The target is the transcriptional regulator Spx.

Target sequence: MINLYFHTSDPAKRKMLDWFHDQKIDVQIRNIMQKRLTELEIRHLFLLSDNGSDDLIAVRSKAVQEHVFDKSLTFNQLVIAVYQHPKILKNPIVFNEQSLVTGFSIEDIGVFVPSKQRKRERLSLFGKLYTAEFGKVSGSSSTGTDELLEE

Starting minibinder sequence: MTYEELKREVIKDQEELLREFIEHGMDPEELKREYKKLVRKVLKLAIENDMPVKEGQKAIRILNRFYEILEPLADFFEEERRRR

Modelled complex:
């Protein structure tokens, strides 16, 4: 099951939801300003991350400047700060049992595509790289899928 | 627990993973799982010992650099197995 947490309806959050909708992938959405995270849920996010707080903390945000910056917090104190001030977190946060991604990046969110589709994408990329390295010179260019950009 | 103690644990764990990687090989998915176990261990130790975030993140960055070195090697060995 894929969860999407957000505290702000910003362009990254909207692009993330549009992407999952276009992929026909169900997500459970949670506005963490309305249904606040527990301390256990916050610890869980840290443990799912690939790089700890570097993946989760919006270091340039006003909330971080007010409640985290220059305070030399421990991890437990950081959990309490996030519990009290959810805008310390990057936005949005999407995760399942194995993977966590923050912010909108098509390269990063591909981990939520089913494994059979990911194998096809890897084989297709390999085929393109192999053809470029060892194949015949061709004038054809690949046209990517057109995507509508939200303003 | 001090940062130096945590760093020693990280280096010990990296050496064990490197030996396993060299002796038995790992495909990319296997390497990623083992890497995430090490990051999770560091986070659990940092939380249990109420360590400063800055120190725990320093240890995690050591693991991240290690993974960045091994990841391309795992991809290369997987390709070699498929070529026969």
């Amino acid at each position: 099951m894929i969860n999407l947490y957000f505290h702000t309806s910003d362009p990254a959050k909207r692009k993330m939801l549009d992407w999952f909708h276009d992929q026909k992938i169900d997500v459970q959405i949670r506005n963490i300003m309305q249904k606040r995270l527990t301390e256990l849920e916050i610890r869980h996010l840290f443990l799912l991350s690939d790089n700890g707080s570097d993946d989760l903390i919006a270091v340039r945000s006003k909330a971080v400047q007010e409640h985290v910056f220059d305070k030399s917090l421990t991890f437990n104190q950081l959990v309490i700060a996030v519990y009290q001030h959810p805008k310390i977190l990057k936005n949005p946060i999407v995760f399942n049992e194995q993977s966590l991604v923050t912010g909108f990046s098509i390269e990063d969110i591909g981990v939520f595509v089913p494994s059979k589709q990911r194998k096809r994408e890897r084989l297709s990329l390999f085929g393109k790289l192999y053809t470029a390295e060892f194949g015949k010179v061709s004038g054809s260019s690949s046209t990517g899928t057109d995507e509508l950009l939200e303003e | 627990m001090t940062y130096e103690e945590l760093k020693r644990e990280v280096i010990k764990d990296q050496e064990e993973l490197l030996r396993e990687f060299i002796e038995h090989g790992m495909d990319p998915e296997e390497l990623k799982r083992e890497y995430k176990k090490l990051v999770r261990k560091v986070l659990k130790l940092a939380i249990e010992n109420d360590m400063p975030v800055k120190e725990g993140q320093k240890a995690i960055r050591i693991l991240n650099r290690f993974y960045e070195i091994l990841e391309p090697l795992a991809d290369f060995f997987e390709e070699e197995r498929r070529r026969r």

All structures and outcomes here are a model's predictions, plausible but untested by experiment.

## Step 1: Two helices

What does Y35T/K36Y/I47K/Q57S do to the starting design? The variant scores far below it and cannot be placed reliably on Spx. It gives up binder side chains that hydrogen-bond to the target's D50–D54 stretch (Y35, Q57), pair with target D50 (K36) and rest on target F75 (I47). Any of these losses could matter.

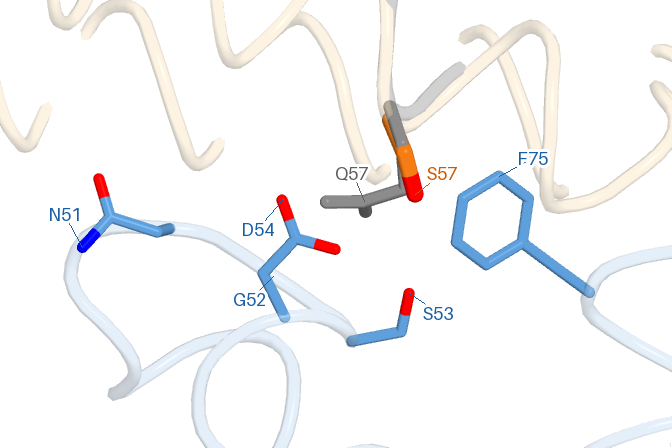
Q57S is overlaid on the earlier pose, with the old side chain gray, the new one orange and target N51–D54 and F75 blue. Each close-up shows one of several predicted models, with close polar atoms joined by dashes; the text counts only contacts that most of the models share.

## Step 2: Lysine to arginine

Does K44R make a difference? It ranks about level with the start, which remains the current lead. Both positive side chains only graze target L47.

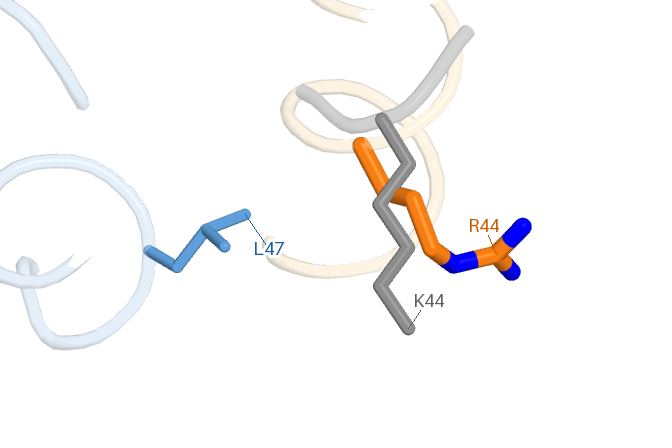
K44R is shown beside target L47.

## Step 3: Around the binder's loop

How does V39H/M51L/P52H/I60S fare? It ranks lower than the current lead. Binder H39 and H52 hydrogen-bond to the backbone of target D50 and S72, respectively, and L51 keeps the backbone bond to target F75. However, S60 loses the packing against target N51, and the binder shifts, breaking its K32 salt bridge to target D50. The losses may outweigh the gains.

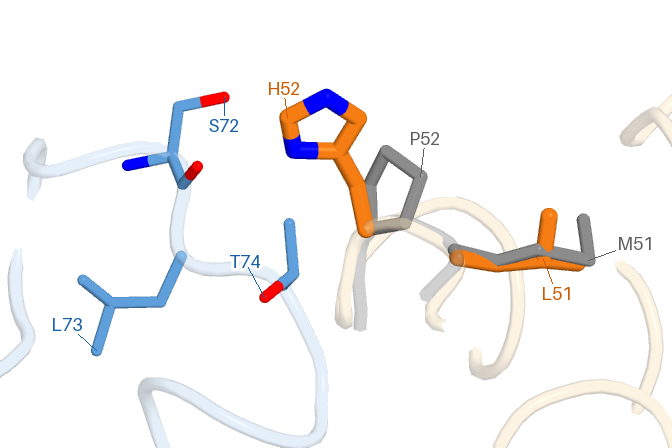
P52H/M51L appears with target S72, L73 and T74.

## Step 4: Position 64

What comes of N64K? It scores above the start and becomes the current lead. The lysine lies against target N51, where the asparagine made a hydrogen bond, and the binder shifts so that its Q57 also meets target F75. This added packing may explain the gain.

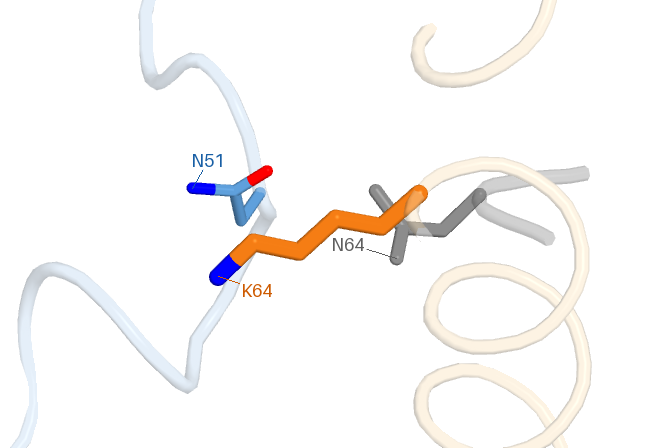
N64K is drawn next to target N51.

## Step 5: Two aspartates and a histidine

Where does E29D/K32H/Q57D land? It falls below the current lead. Binder D29 gains a salt bridge to target R122, but H32 reduces the one with target D50 to a hydrogen bond. Of the glutamine's broad network, binder D57 retains only a hydrogen bond to target S53, and it brings negative charge near target D54.

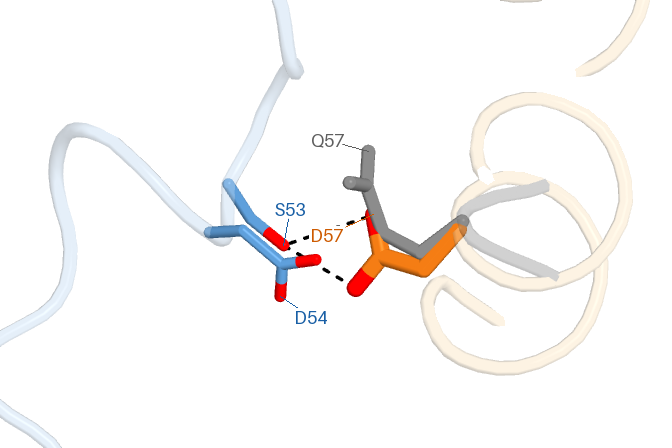
Q57D is shown with target S53 and D54, the old binder overlaid on the new pose.

## Step 6: Mostly nonpolar substitutions

Does M26L/R40I/Q57D/K64F help? It ranks far lower than the current lead. Binder I40 cannot make the arginine's hydrogen bond to the target L47 backbone, F64 hardly reaches target N51, and D57 again sits near acidic target D54. Binder position 26 makes no lasting contact, so the other substitutions are likelier causes.

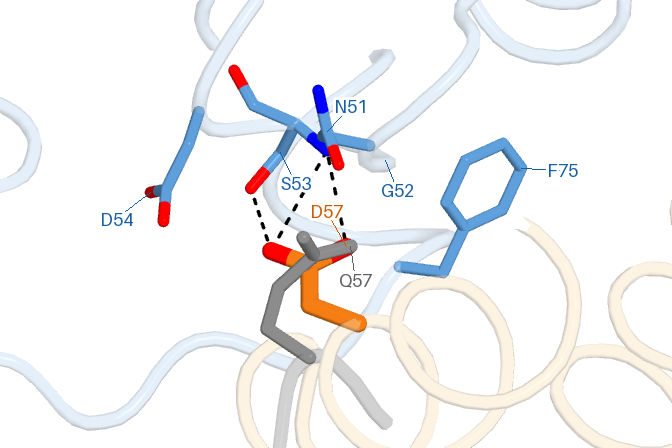
Q57D appears with target N51–D54 and F75.

## Step 7: Along helix 2

What happens with Y35L/K36F/R40N? The design scores below the current lead. Binder N40 preserves the bond to the target L47 backbone, and F36 leans on target L48. But the hydrogen bonds of binder Y35 disappear, as do the salt bridges from K32 and K36 to target D50. That acidic loop probably prefers polar partners.

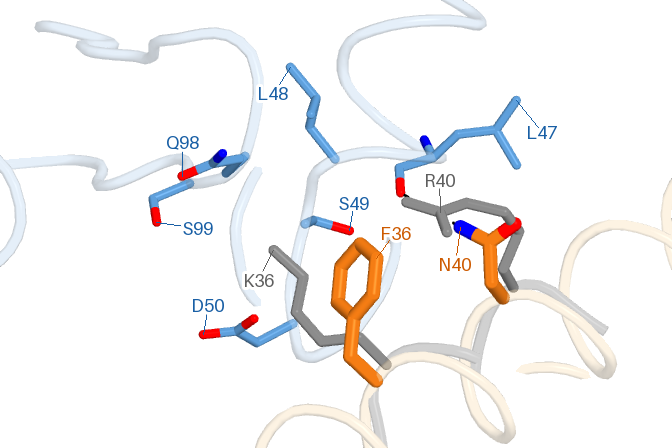
K36F/R40N is drawn with target L47–D50, Q98 and S99.

## Step 8: Position 57

What does Q57D do alone? It ranks lower than the current lead. The glutamine reaches target N51 through D54 and F75, whereas the shorter aspartate holds only target S53. Lost reach and repulsion from target D54 are plausible costs.

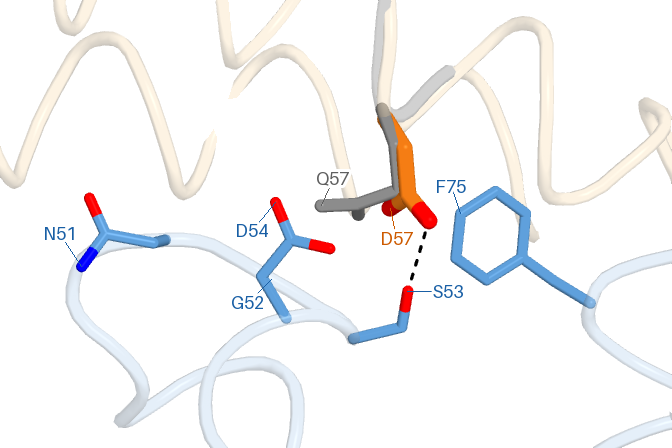
Q57D is seen against target N51–D54 and F75.

## Step 9: Exchanging polar and nonpolar

How does R40L/L43N/Q57D/I60A compare? It scores above the current lead and replaces it, with all four substitutions carried forward. Binder N43 trades some of the leucine's packing for hydrogen bonds to the backbone of target F46, L47 and S49. An amide suits this spot, since the end of a helix exposes backbone groups.

In the shifted pose, binder L40 covers target L47, and I47 settles against target R43, F46 and F75, while A60 gives up packing on target N51. Because Q57D alone ranks lower, the other changes probably compensate for it, though none can be credited individually.

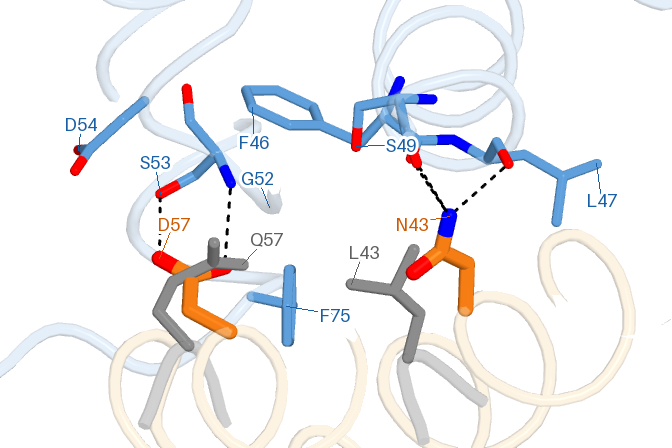
Q57D/L43N is shown with target F46, L47, S49, G52–D54 and F75.

## Step 10: Position 39

Does V39N move the ranking? It scores about the same as the current lead and is not kept. Where valine only skims the target, asparagine bonds to the backbone of target S49. Binder Y35 and K36 also gain hydrogen bonds, but N43 loses its bond to target F46. Extra bonds need not mean a net gain.

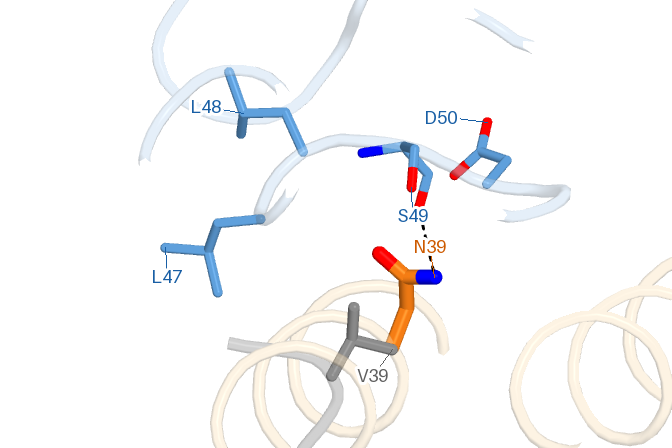
V39N appears beside target L47–D50.

## Step 11: Proline to leucine

What follows from P52L? The variant drops far below the current lead, with no dependable placement on Spx. Binder P52 only brushes target L73–F75, so its contacts do not explain this. Proline's rigidity may position its neighbors M51 and V53 for their backbone bonds to the target.

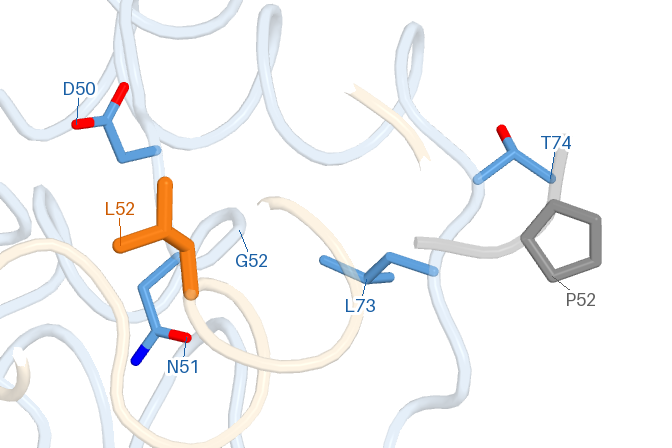
P52L is overlaid on the earlier pose, with target D50–G52, L73 and T74.

## Step 12: A charge reversal

How does the binder respond to D50R? It ranks far lower than the current lead. The binder's aspartate hydrogen-bonds to target T74 and N76 and to the backbone of target F75 and N76, while arginine makes only glancing contact. The site appears to need a short hydrogen-bond acceptor, and arginine is a long donor.

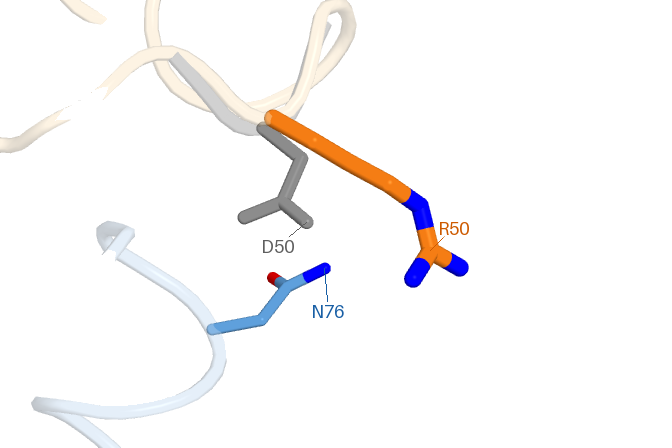
D50R is shown near target N76, the old binder overlaid on the new pose.

## Step 13: Shape, size and charge

What is the effect of I47L/G56F/D57N? It scores far below the current lead. Binder N57 removes the like charge near target D54, and F56 meets target G52 and F75, but binder L47 lacks the isoleucine's contacts with target R43 and F46. A ring in place of glycine may push the binder out of position, though this step does not isolate it.

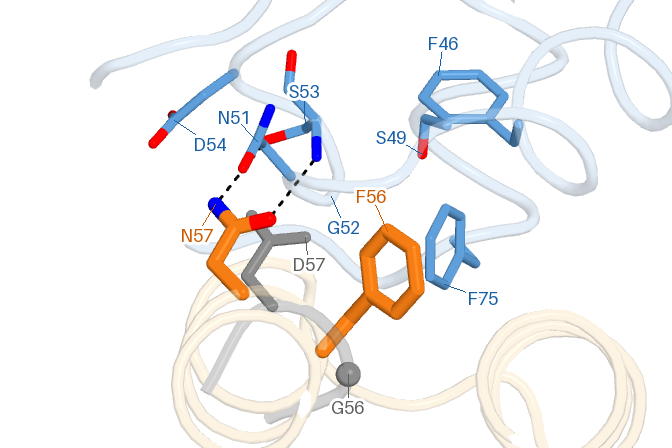
D57N/G56F is drawn with target F46, S49, N51–D54 and F75.

## Step 14: Three charged positions

Where does E29L/K36L/K44H rank? It comes far lower than the current lead. Binder positions 29 and 44 are peripheral, whereas L36 exchanges a salt bridge with target D50 for packing on target Q98. That exchange is the likeliest cost, even though binder K64 pairs with target D50 in the shifted pose.

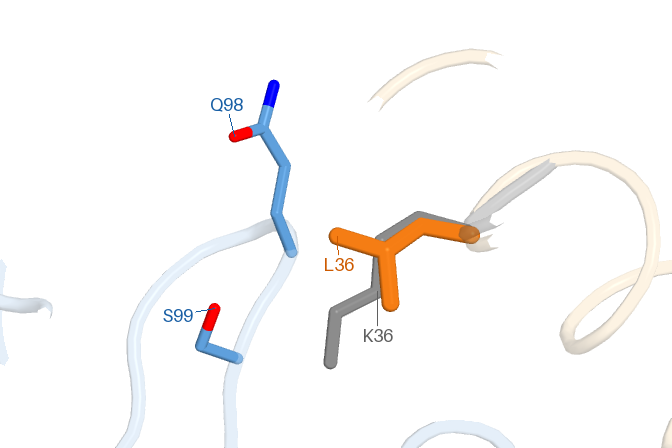
K36L appears with target Q98 and S99, the old binder overlaid on the new pose.

## Step 15: Basic and bulky side chains

What does Y35R/V39K/K44F/A46I bring? The result scores far below the current lead. Binder R35 and K39 both form salt bridges with target D50, but K36 loses its own. Binder I46 meets target F46 instead of F75, V53 also leaves target F75, and F44 stays marginal. Added charge pairs apparently cannot offset the disturbed hydrophobic packing.

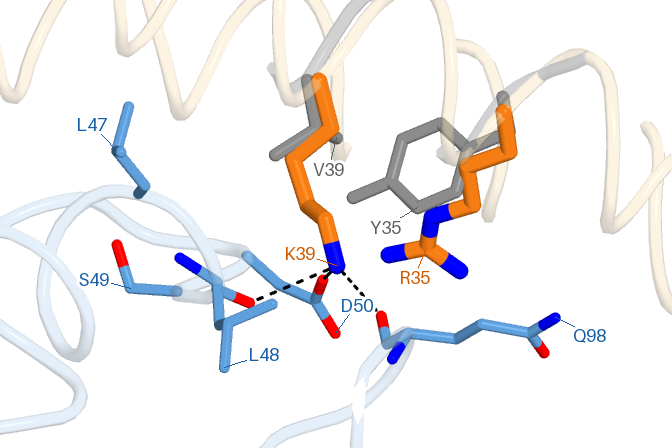
V39K/Y35R is shown with target L47–D50 and Q98, the old binder overlaid on the new pose.

## Step 16: Tyrosines and serines

How does N43Y/D50S/P52S/K64Y turn out? It ranks far lower than the current lead, and its position on Spx is uncertain. The binder loses the hydrogen-bonding side chains of N43 and D50, its loop proline, and the lysine lying against target D50 and N51. Steps 11 and 12 suggest that the loop substitutions contribute.

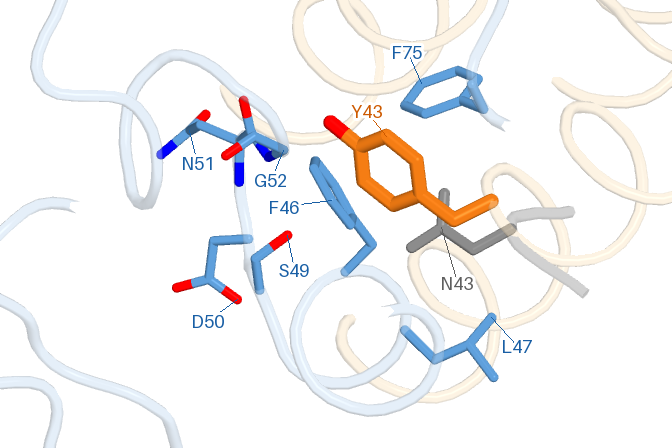
N43Y is drawn with target F46, L47, S49–G52 and F75.

## Step 17: Similar sizes

What about V39N/I47L/R61K? It ranks higher and becomes the current lead. Binder N39 bonds to the target S49 backbone, binder L47 covers target F46, L47 and F75, and K61 keeps the salt bridge to target D54 while also lying against it. Binder Y35 and K36 gain hydrogen bonds too. V39N alone makes little difference, so the gain presumably involves the other substitutions or the combination.

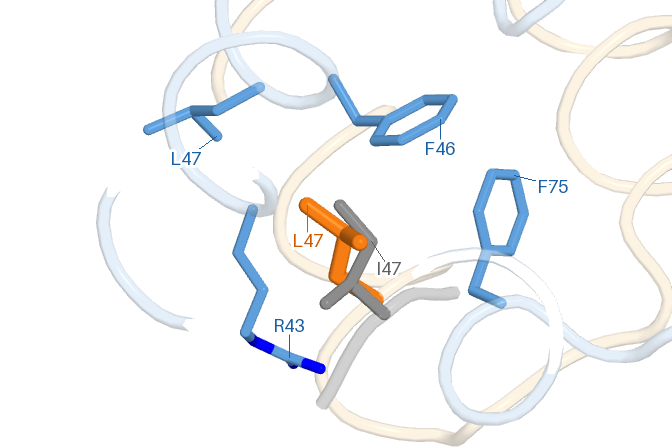
I47L appears with target R43, F46, L47 and F75.

## Step 18: Helix 2 and the loop

How does N43L/L47D/M51T perform? It scores far below the current lead, and no reliable complex emerges. Binder L43 cannot make the asparagine's hydrogen bonds, although earlier leads tolerate leucine there. Binder D47 is more suspect, since it would press a charge against target F46, L47 and F75. The part played by M51T is unresolved.

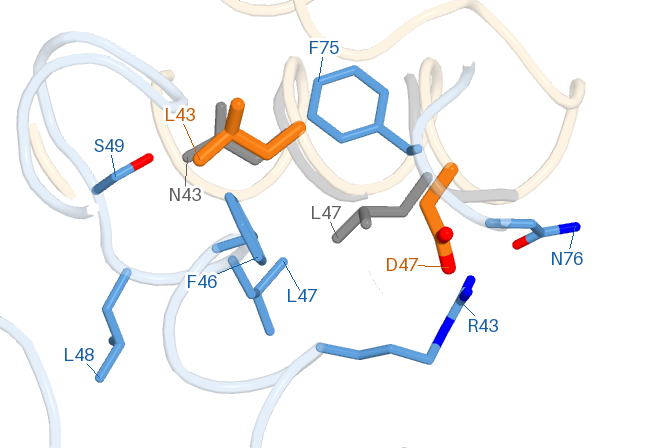
L47D/N43L is overlaid on the earlier pose, with target R43, F46–S49, F75 and N76.

## What Spx asks of a binder

The best design comes from step 17. It carries V39N/R40L/L43N/I47L/Q57D/I60A/R61K/N64K and ranks far higher than the start, with a confidently predicted interface.

Final sequence: MTYEELKREVIKDQEELLREFIEHGMDPEELKREYKKLNLKVNKLALENDMPVKEGDKAAKILKRFYEILEPLADFFEEERRRR

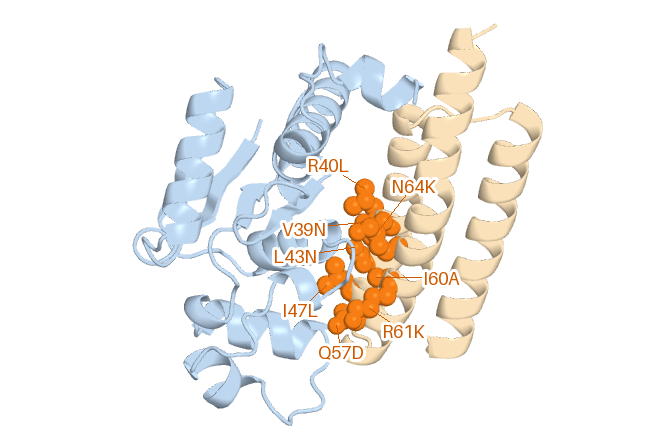
The final complex shows Spx in pale blue and the binder in pale orange, with substituted side chains as orange spheres.

The predictions favor modestly sized nonpolar side chains over target F46, L47 and F75, supplied by binder L40, A46, L47 and V53. Beside this patch, they favor short polar groups that reach the target backbone, as binder N43, N39 and D50 do. The binder's loop does best with P52, flanked by backbone bonds from M51 to target F75 and from V53 to target L73.

The target's acidic stretch is best matched by lysines, with binder K36 and K64 pairing with target D50, and K61 with target D54. Binder Y35 adds a hydrogen bond to target D50. Binder D57 bonds to target S53 but may be merely tolerated, since glutamine ranks higher in the only direct comparison.

The predictions disfavor arginine at binder position 50 and leucine at 52. Less certainly, because the evidence comes from combined substitutions, they argue against charge at binder position 47, bulk at 46 or 56, and the loss of K36.